# An antibody Fv against a bacterial ABM domain protein

The target is a bacterial protein containing an ABM (antibiotic biosynthesis monooxygenase) domain. Its binding site spans helices, strands and a connecting loop, and mixes charged side chains with nonpolar surface.

Target sequence: MYVVCVTVRVISEKVEPFLQATLENARQSRQEPGNVRFDVLQAEAEPSQFFLYEVYRVKEDFARHQQTPHYLHWRETVAPWMATPRQGVRHLSCFPDAAGWT

Starting Fv: VH: QVQLVQSGAEVKKPGASVKVSCKGSGYTFTGTIIHWVRQAPGQRLEWIGEIYTLLRKPRYNQKFKGRVTLTVDISASTAYMELSSLRSEDTAVYYCARTYDYIEDKMIWGQGTLVTVSS VL: DVVMTQSPLSLPVTPGEPASISCRSSQSLDKDNGIDFLNWYLQKPGQSPQLLIYGVDVRASGVPDRFSGSGSGTDFTLKISRVEAEDVGVYYCMQYVQVPATFGQGTKVEIK

Predicted complex (target, then binder):
Amino acid sequence: MYVVCVTVRVISEKVEPFLQATLENARQSRQEPGNVRFDVLQAEAEPSQFFLYEVYRVKEDFARHQQTPHYLHWRETVAPWMATPRQGVRHLSCFPDAAGWT
Amino acid sequence: QVQLVQSGAEVKKPGASVKVSCKGSGYTFTGTIIHWVRQAPGQRLEWIGEIYTLLRKPRYNQKFKGRVTLTVDISASTAYMELSSLRSEDTAVYYCARTYDYIEDKMIWGQGTLVTVSS
Amino acid sequence: DVVMTQSPLSLPVTPGEPASISCRSSQSLDKDNGIDFLNWYLQKPGQSPQLLIYGVDVRASGVPDRFSGSGSGTDFTLKISRVEAEDVGVYYCMQYVQVPATFGQGTKVEIK
């Protein structure tokens, strides 16, 4: 599994538009053959802060995701709302094993 | 159609300043990162700094400490690099380049601007 | 600053043969967060640099699969499985794990 955890900070005026745009990207990303997970989490104490938990079968599936029309549209739409540039952290999948992913 | 178009070549004397422009088109300029990189004749590429266009927040290579200023004009979709106290070793092609974030490094480069510093 | 050292600096090749370029960093590029910002660029004669590989081993869009990247820590490699005439130019590695971003010296690939 190829796991990328994305930290997002949004300008406060754009939190709701960001959420709606990101939910649409998430729905379409879940239709990609190589996507295993796309979870959108909002920090309870800091509503402008989001965490995107993305899992792909292999790193090439993440690269394909970044070439999709829905990703490119999302990136262009949300870019002017990012209070800081997005950062991603690659993680190793320690649990579950490959058979436990759906 | 996405492109960065830079200002034309410049010839300067030692001690002068130069200001290079970089206009983005075909994409939303705000919320992107503009990098500045130079290449002196026969030398490696050298990163000067970057600016985050939303906050107009720069980061600099300390090698250029006090001599470089990065700015943006959001309404004109244009970034600027000003280098002061020019020396002959500042003769180089200066490039701007755009990225979106620190996850995807799909860098789009400008055509380059030759700055010549001679007495 | 992180010093990037490329080897070889000049690489004459016969078309159809493989090529390999080494890049060594003066410090480990592995961070606590596990992201490597090690990229490879090609600057063809008279052109701006163009991205070939990012994140050590991810091919940029439109880059042929004859290009591959590998490595970790301080040692990184770009391979061209079969060099073609359009592959001539200067290849640079770059790190952006730490500010300032730094480039290798470049490796000039040319047809012999």

All structures and binding effects here come from computation, not measurement. Antibody residues carry the prefix H: (heavy) or L: (light) and are numbered sequentially along each chain; target residues have no prefix. Each step is made on, and compared with, the baseline, meaning the best design so far.

## Step 1: H:G31A and H:I103V

With H:G31A and H:I103V, the predicted hold on the target loosens sharply. In the baseline, H:Gly31 of CDR-H1 grazes Ala79 and Pro80, while H:Ile103 of CDR-H3 nestles against Val6, Phe62, Arg86, Gln87 and Gly88. The variant cannot be placed reliably, so we have no new contacts to read. Alanine may crowd the first site, or valine underfill the second, but the pair does not tell us which. Neither is kept.

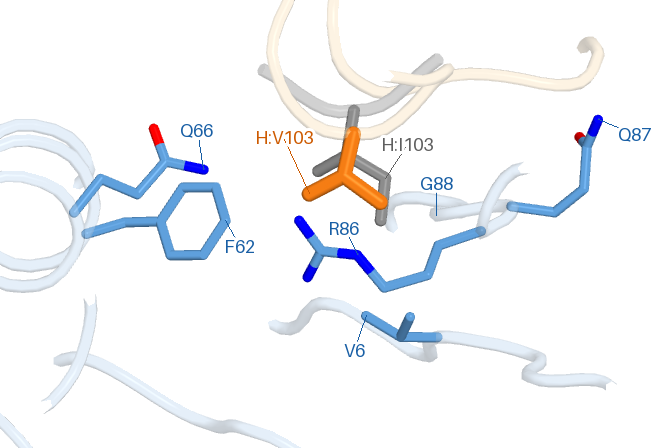
H:I103V near Val6, Phe62 and Arg86 to Gly88, with the old side chain gray, the new one orange and target residues blue. In every panel, a dashed line is a polar contact in that particular model; only those that persist from model to model count as bonds in the text.

## Step 2: H:Y100G

In the model, H:Y100G seems strongly unfavorable to binding. This CDR-H3 tyrosine lies against Arg75 and Ala79 and hydrogen-bonds to Glu76; with glycine, no trustworthy complex emerges. Removing the side chain presumably costs both packing and the polar contact, and may slacken the loop as well. The tyrosine stays.

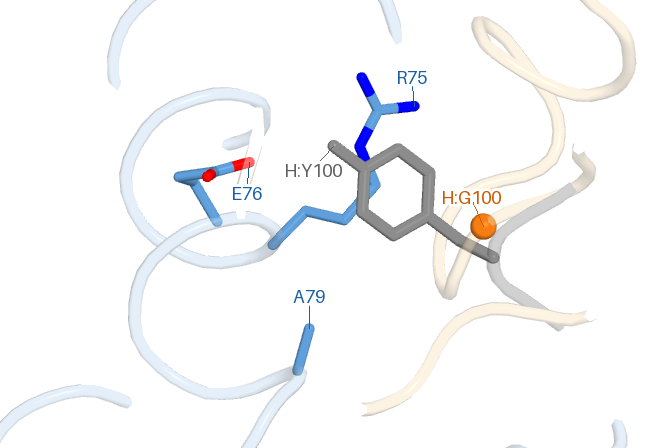
H:Y100G laid onto the baseline pose, beside Arg75, Glu76 and Ala79.

## Step 3: H:T30P

H:T30P seems not to matter for predicted binding. H:Thr30 in CDR-H1 rests on Pro80, whereas proline only brushes Ala79 and Pro80. That packing apparently contributes little, and the baseline is unchanged.

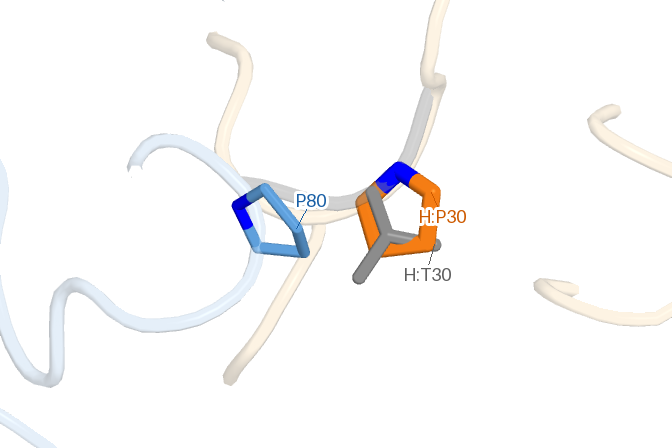
H:T30P next to the target's Pro80.

## Step 4: H:Y102T

With H:Y102T, the computed hold stays about the same. The CDR-H3 tyrosine covers Pro85 and Gln87, and its main chain hydrogen-bonds to that of Arg86. Threonine gives up the ring packing but still bonds to the Arg86 backbone, which suggests that this link matters more than the ring. The mutation is not carried forward.

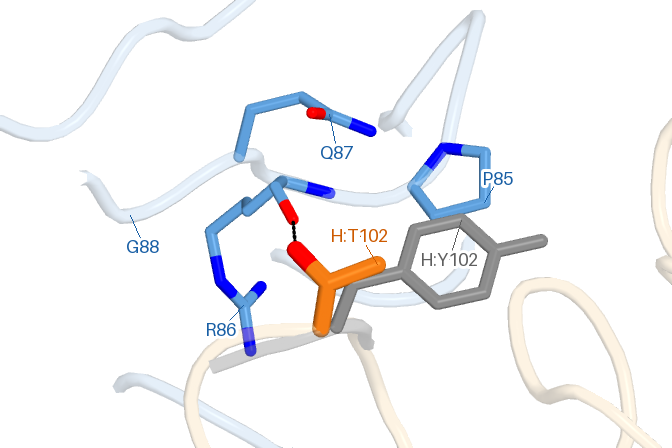
H:Y102T alongside Pro85, Arg86, Gln87 and Gly88.

## Step 5: H:E104D

Placed in the baseline, H:E104D is predicted to be strongly favorable. The CDR-H3 glutamate forms a salt bridge with Arg75 and a hydrogen bond to Tyr71, and packs against both and Gln66. Aspartate sheds that packing but keeps the polar interactions. Elsewhere, H:Leu54 meets Ala83, H:Asp101 meets Pro85, and L:Asp36 gains a salt bridge to Lys59 as L:Asp57 stops packing against it.

A carboxylate on a tether one methylene shorter may let the surrounding loops seat better. This variant becomes the baseline.

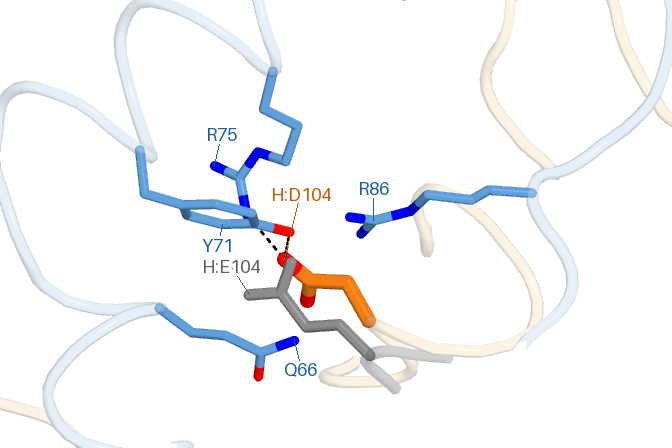
H:E104D among Gln66, Tyr71, Arg75 and Arg86.

## Step 6: H:Y27R and L:D57Y

Together, H:Y27R and L:D57Y seem to hurt modelled binding. Position H:27 in CDR-H1 only skims Glu76 with either side chain. In CDR-L2, tyrosine replaces the salt bridge from L:Asp57 to Lys59 with packing, and removes a like-charge approach to Glu60. H:Lys106 gains a hydrogen bond to the Gln66 backbone, but H:Thr28 loses its hydrogen bonding to Glu76 and its contact with Pro80. The losses on either chain could be responsible, and both mutations are dropped.

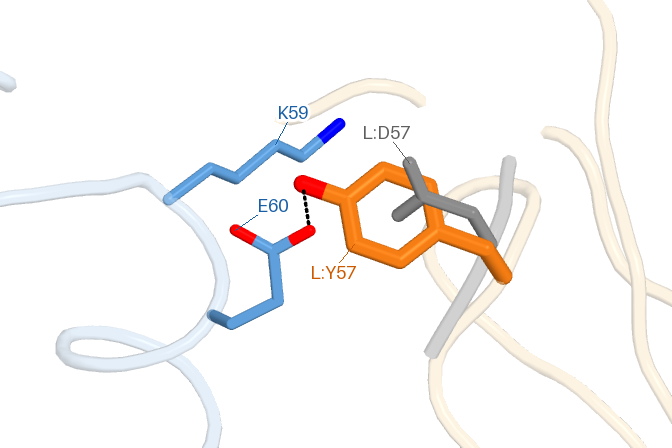
L:D57Y beside Lys59 and Glu60.

## Step 7: H:I103E

With H:I103E, the predicted grip becomes far weaker. Of the isoleucine's broad contact with Val6, Phe62 and Arg86 to Gly88, glutamate retains only Gly88. The H:Asp104 bond to Tyr71, the L:Asp36 bridge to Lys59 and the H:Leu54 contact with Ala83 also go, despite some new light-chain packing. The likely problem is a carboxylate in a largely nonpolar recess, where giving up water is costly. Isoleucine is retained.

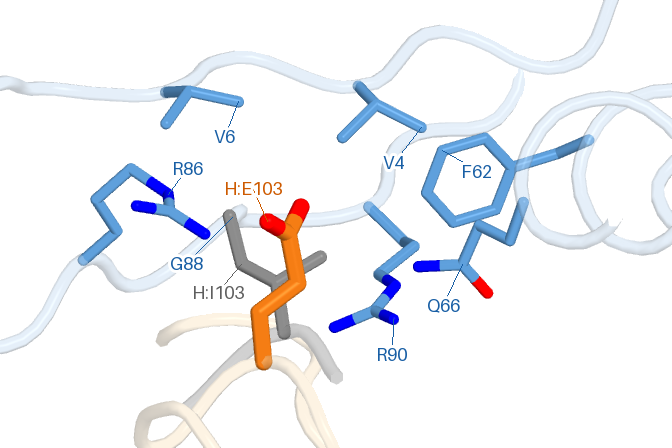
H:I103E with Val4, Val6, Phe62, Gln66, Arg86, Gly88 and Arg90.

## Step 8: H:G31Y

H:G31Y appears highly unfavorable in the calculation. Glycine makes only glancing contact with Ala79 and Pro80, and the tyrosine variant has no dependable binding geometry. Sparse contact need not mean spare room: glycine may permit a close approach or a backbone conformation that tyrosine cannot match. The baseline stands.

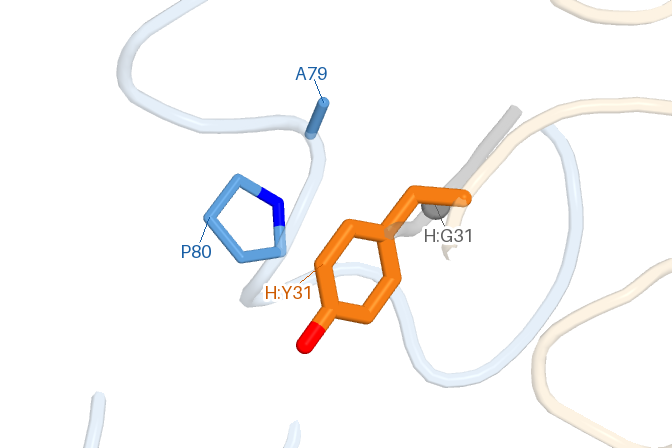
H:G31Y near Ala79 and Pro80.

## Step 9: L:Y54G

L:Y54G seems to make no real difference to computed binding. This framework tyrosine hydrogen-bonds to Gln66 in the starting design, but in the current baseline it merely grazes Ala63, Gln66 and Gln67. Glycine makes no lasting contact, and there is apparently little to lose. The mutation is not adopted.

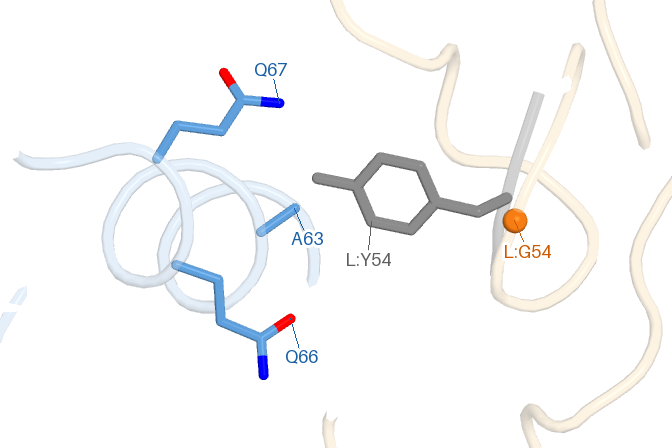
L:Y54G facing Ala63, Gln66 and Gln67.

## Step 10: H:D101F

With H:D101F, the modelled hold loosens greatly. H:Asp101 in CDR-H3 lies against Pro85 and Arg86 and forms a salt bridge with the arginine. The variant yields no convincing complex. Phenylalanine cannot pair with that charge and needs more space, and either could explain the result. Aspartate stays.

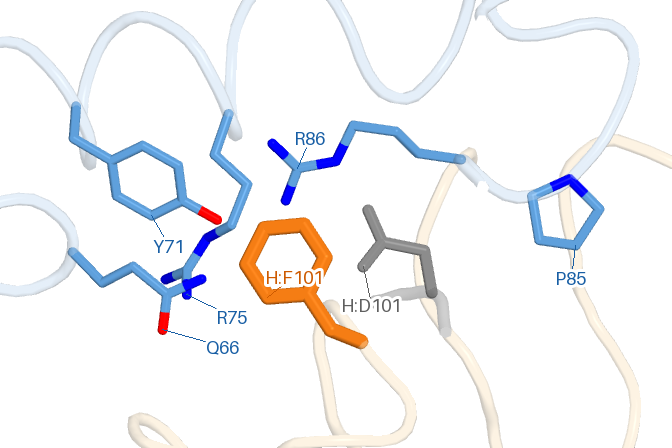
H:D101F laid onto the baseline pose, with Gln66, Tyr71, Arg75, Pro85 and Arg86.

## Step 11: H:Y52F

H:Y52F looks inconsequential for predicted binding. The CDR-H2 tyrosine hydrogen-bonds to the Met82 backbone and rests on Thr84 and Pro85. Phenylalanine loses the bond but packs along Met82 to Pro85, while H:Leu54 leaves Ala83. The hydroxyl thus seems dispensable, perhaps because the wider ring contact compensates. The baseline keeps tyrosine.

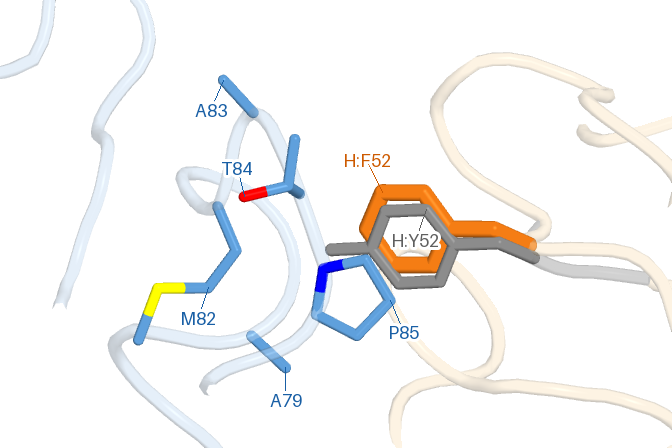
H:Y52F beside Ala79 and the stretch from Met82 to Pro85.

## Step 12: H:G31R

H:G31R is predicted to hurt binding badly. In place of glycine's light contact with Ala79 and Pro80, we again get no reliable placement. Arginine and tyrosine differ chemically yet fare alike, which points to size or backbone geometry. The alanine in step 1 fits that reading, although it is not tested alone. Glycine is kept.

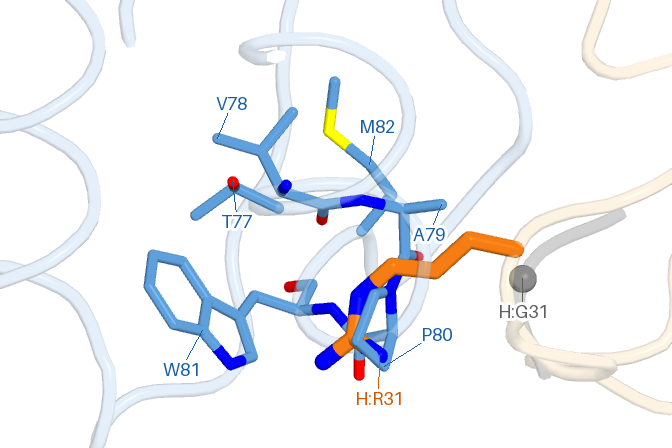
H:G31R laid onto the baseline pose, beside Thr77 through Met82.

## Step 13: H:D105P

With H:D105P, the predicted hold tightens. The CDR-H3 aspartate has no persistent target contact and proline only brushes Gln66, but its neighbors respond: H:Asp104 now packs against Gln66, and H:Lys106 hydrogen-bonds to that residue's backbone. Proline restricts the main chain, so it may steady the loop in a shape that suits the site. It joins H:E104D in the baseline.

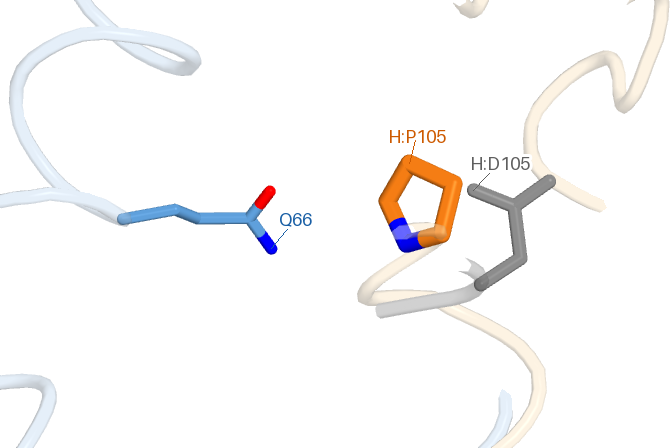
H:D105P next to Gln66.

## Step 14: H:Y100Q

In the new baseline, H:Y100Q seems unfavorable to computed binding. Glutamine packs against Arg75 and hydrogen-bonds to it, but lacks the tyrosine's contacts with Glu76 and Ala79. H:Asp104 also loses packing with Tyr71, and H:Lys106 its bond to Gln66, although H:Leu54 picks up Met82. Glutamine apparently does only part of the tyrosine's job and is not kept.

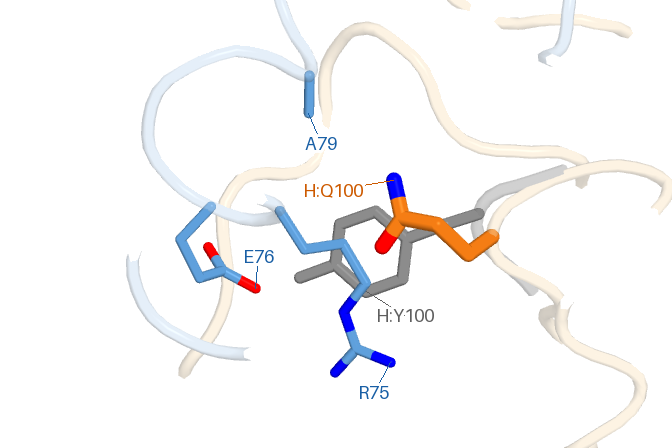
H:Y100Q with Arg75, Glu76 and Ala79.

## Step 15: H:Y100K

H:Y100K seems to damage predicted binding severely. Where tyrosine engages Arg75, Glu76 and Ala79, lysine finds no stable partner, and the antibody adopts a different pose. A positive charge near Arg75 may add to the trouble, but what glycine, glutamine and lysine share is the loss of the phenolic ring. Tyrosine remains.

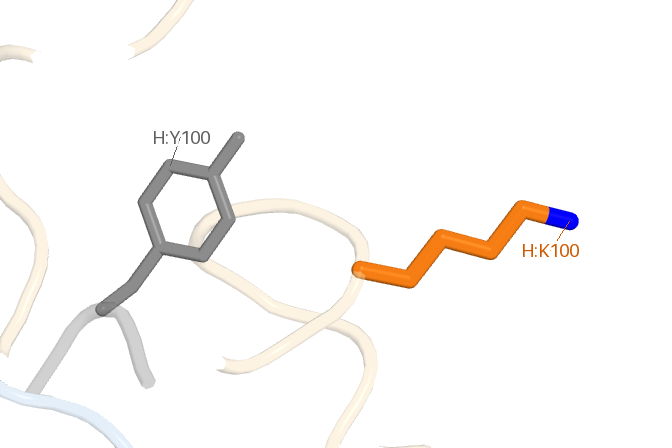
H:Y100K with the old binder laid onto the new pose, and no target residue close enough to draw.

## Step 16: H:Y52D and L:G34F

With H:Y52D and L:G34F, the computed hold is much looser. Aspartate at H:52 keeps contact with Pro85 but loses Thr84 and the bond to Met82. In CDR-L1, glycine skims Gly88 and Arg90, and phenylalanine does little more at Gln87 and Arg90. H:Asp104 also comes off Gln66. Since phenylalanine is tolerated at H:52, losing the ring there is a plausible cause, but added bulk at L:34 cannot be excluded. Neither is retained.

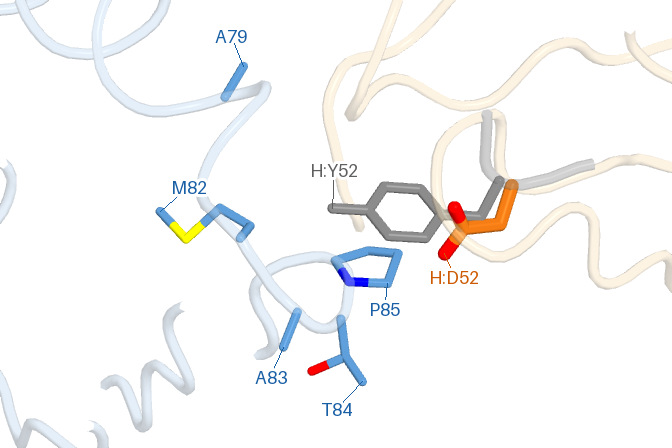
H:Y52D near Ala79 and Met82 through Pro85.

## Step 17: L:S61N

L:S61N appears to have little consequence for modelled binding. The CDR-L2 serine makes no consistent contact, and asparagine only just reaches Gln67, as one might expect at the rim of an interface. The baseline does not change.

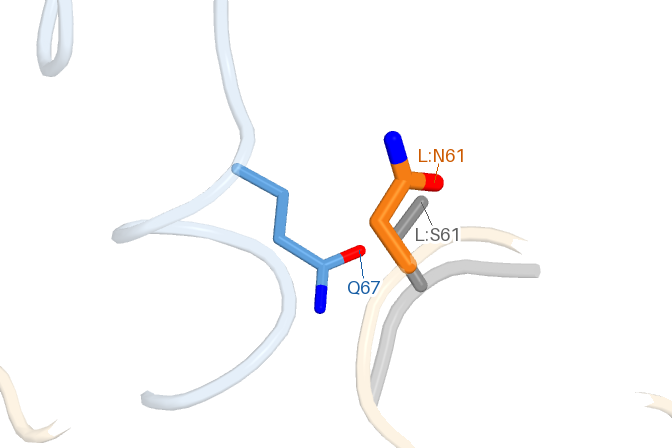
L:S61N beside Gln67.

## Step 18: H:L55N and H:K106E

Together, H:L55N and H:K106E seem to help predicted binding. Position H:55 in CDR-H2 stays peripheral, grazing Ala83 before and both Ala83 and Thr84 after. In CDR-H3, H:Lys106 bonds to the Gln66 backbone but puts a positive charge near Arg75; glutamate trades this for a salt bridge to that arginine. The like-charge approach of H:Arg98 to Arg75 also disappears. H:Asp104 shifts its packing from Gln66 to Arg75, H:Tyr52 adds packing against Met82, and H:Leu54 reaches Pro80.

The charge reversal is the more obvious explanation, but no variant separates the mutations. Both are carried forward.

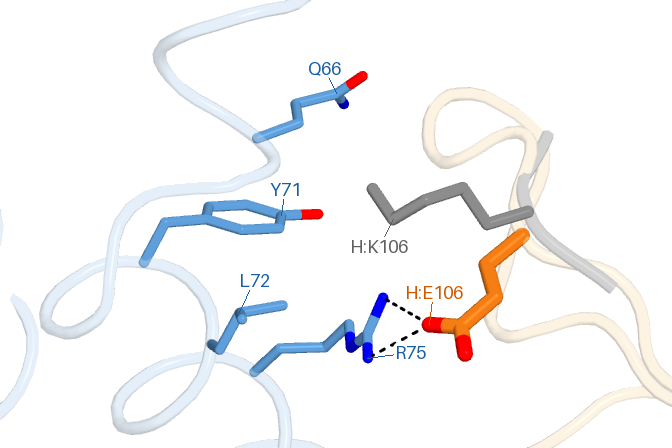
H:K106E among Gln66, Tyr71, Leu72 and Arg75.

## The best design and what the target wants

The best design of the series carries H:L55N, H:E104D, H:D105P and H:K106E. It is predicted to bind far better than the start, and its interface is modelled with confidence.

Final Fv: VH: QVQLVQSGAEVKKPGASVKVSCKGSGYTFTGTIIHWVRQAPGQRLEWIGEIYTLNRKPRYNQKFKGRVTLTVDISASTAYMELSSLRSEDTAVYYCARTYDYIDPEMIWGQGTLVTVSS VL: DVVMTQSPLSLPVTPGEPASISCRSSQSLDKDNGIDFLNWYLQKPGQSPQLLIYGVDVRASGVPDRFSGSGSGTDFTLKISRVEAEDVGVYYCMQYVQVPATFGQGTKVEIK

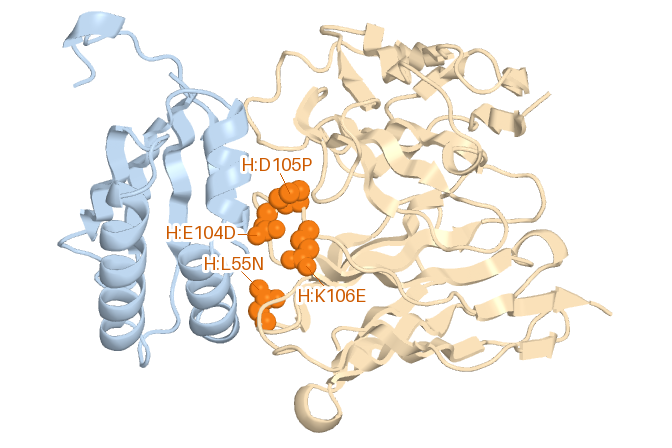
The whole final complex, with the target pale blue, the antibody pale orange and side chains that differ from the start as orange spheres.

The predictions favor an interface centered on CDR-H3. They call for tyrosine at H:100 against the Arg75 to Ala79 stretch, and a hydrophobic side chain, here isoleucine, at H:103 against Val6 and Phe62. Acids suit the target's arginines: aspartate at H:101 for Arg86, aspartate in preference to glutamate at H:104 for Arg75 and its neighbor Tyr71, and probably glutamate at H:106. Proline is favored at H:105, perhaps for loop shape.

Around this core, the models favor glycine at H:31 and accept either tyrosine or phenylalanine at H:52. In the final complex H:Thr28 bonds to Glu76, while the light chain pairs L:Asp57 with Lys59, sets L:Ile35 against Val4, Phe62 and Arg90, and hydrogen-bonds to Arg90 through the CDR-L1 backbone. Positions H:30, H:102, L:54 and L:61 tolerate the substitutions tried.

The predictions argue against bulk at H:31, replacing the tyrosine at H:100, exchanging the H:101 acid for a large hydrophobe and putting a carboxylate at H:103. Positive charge near Arg75 is probably best avoided too.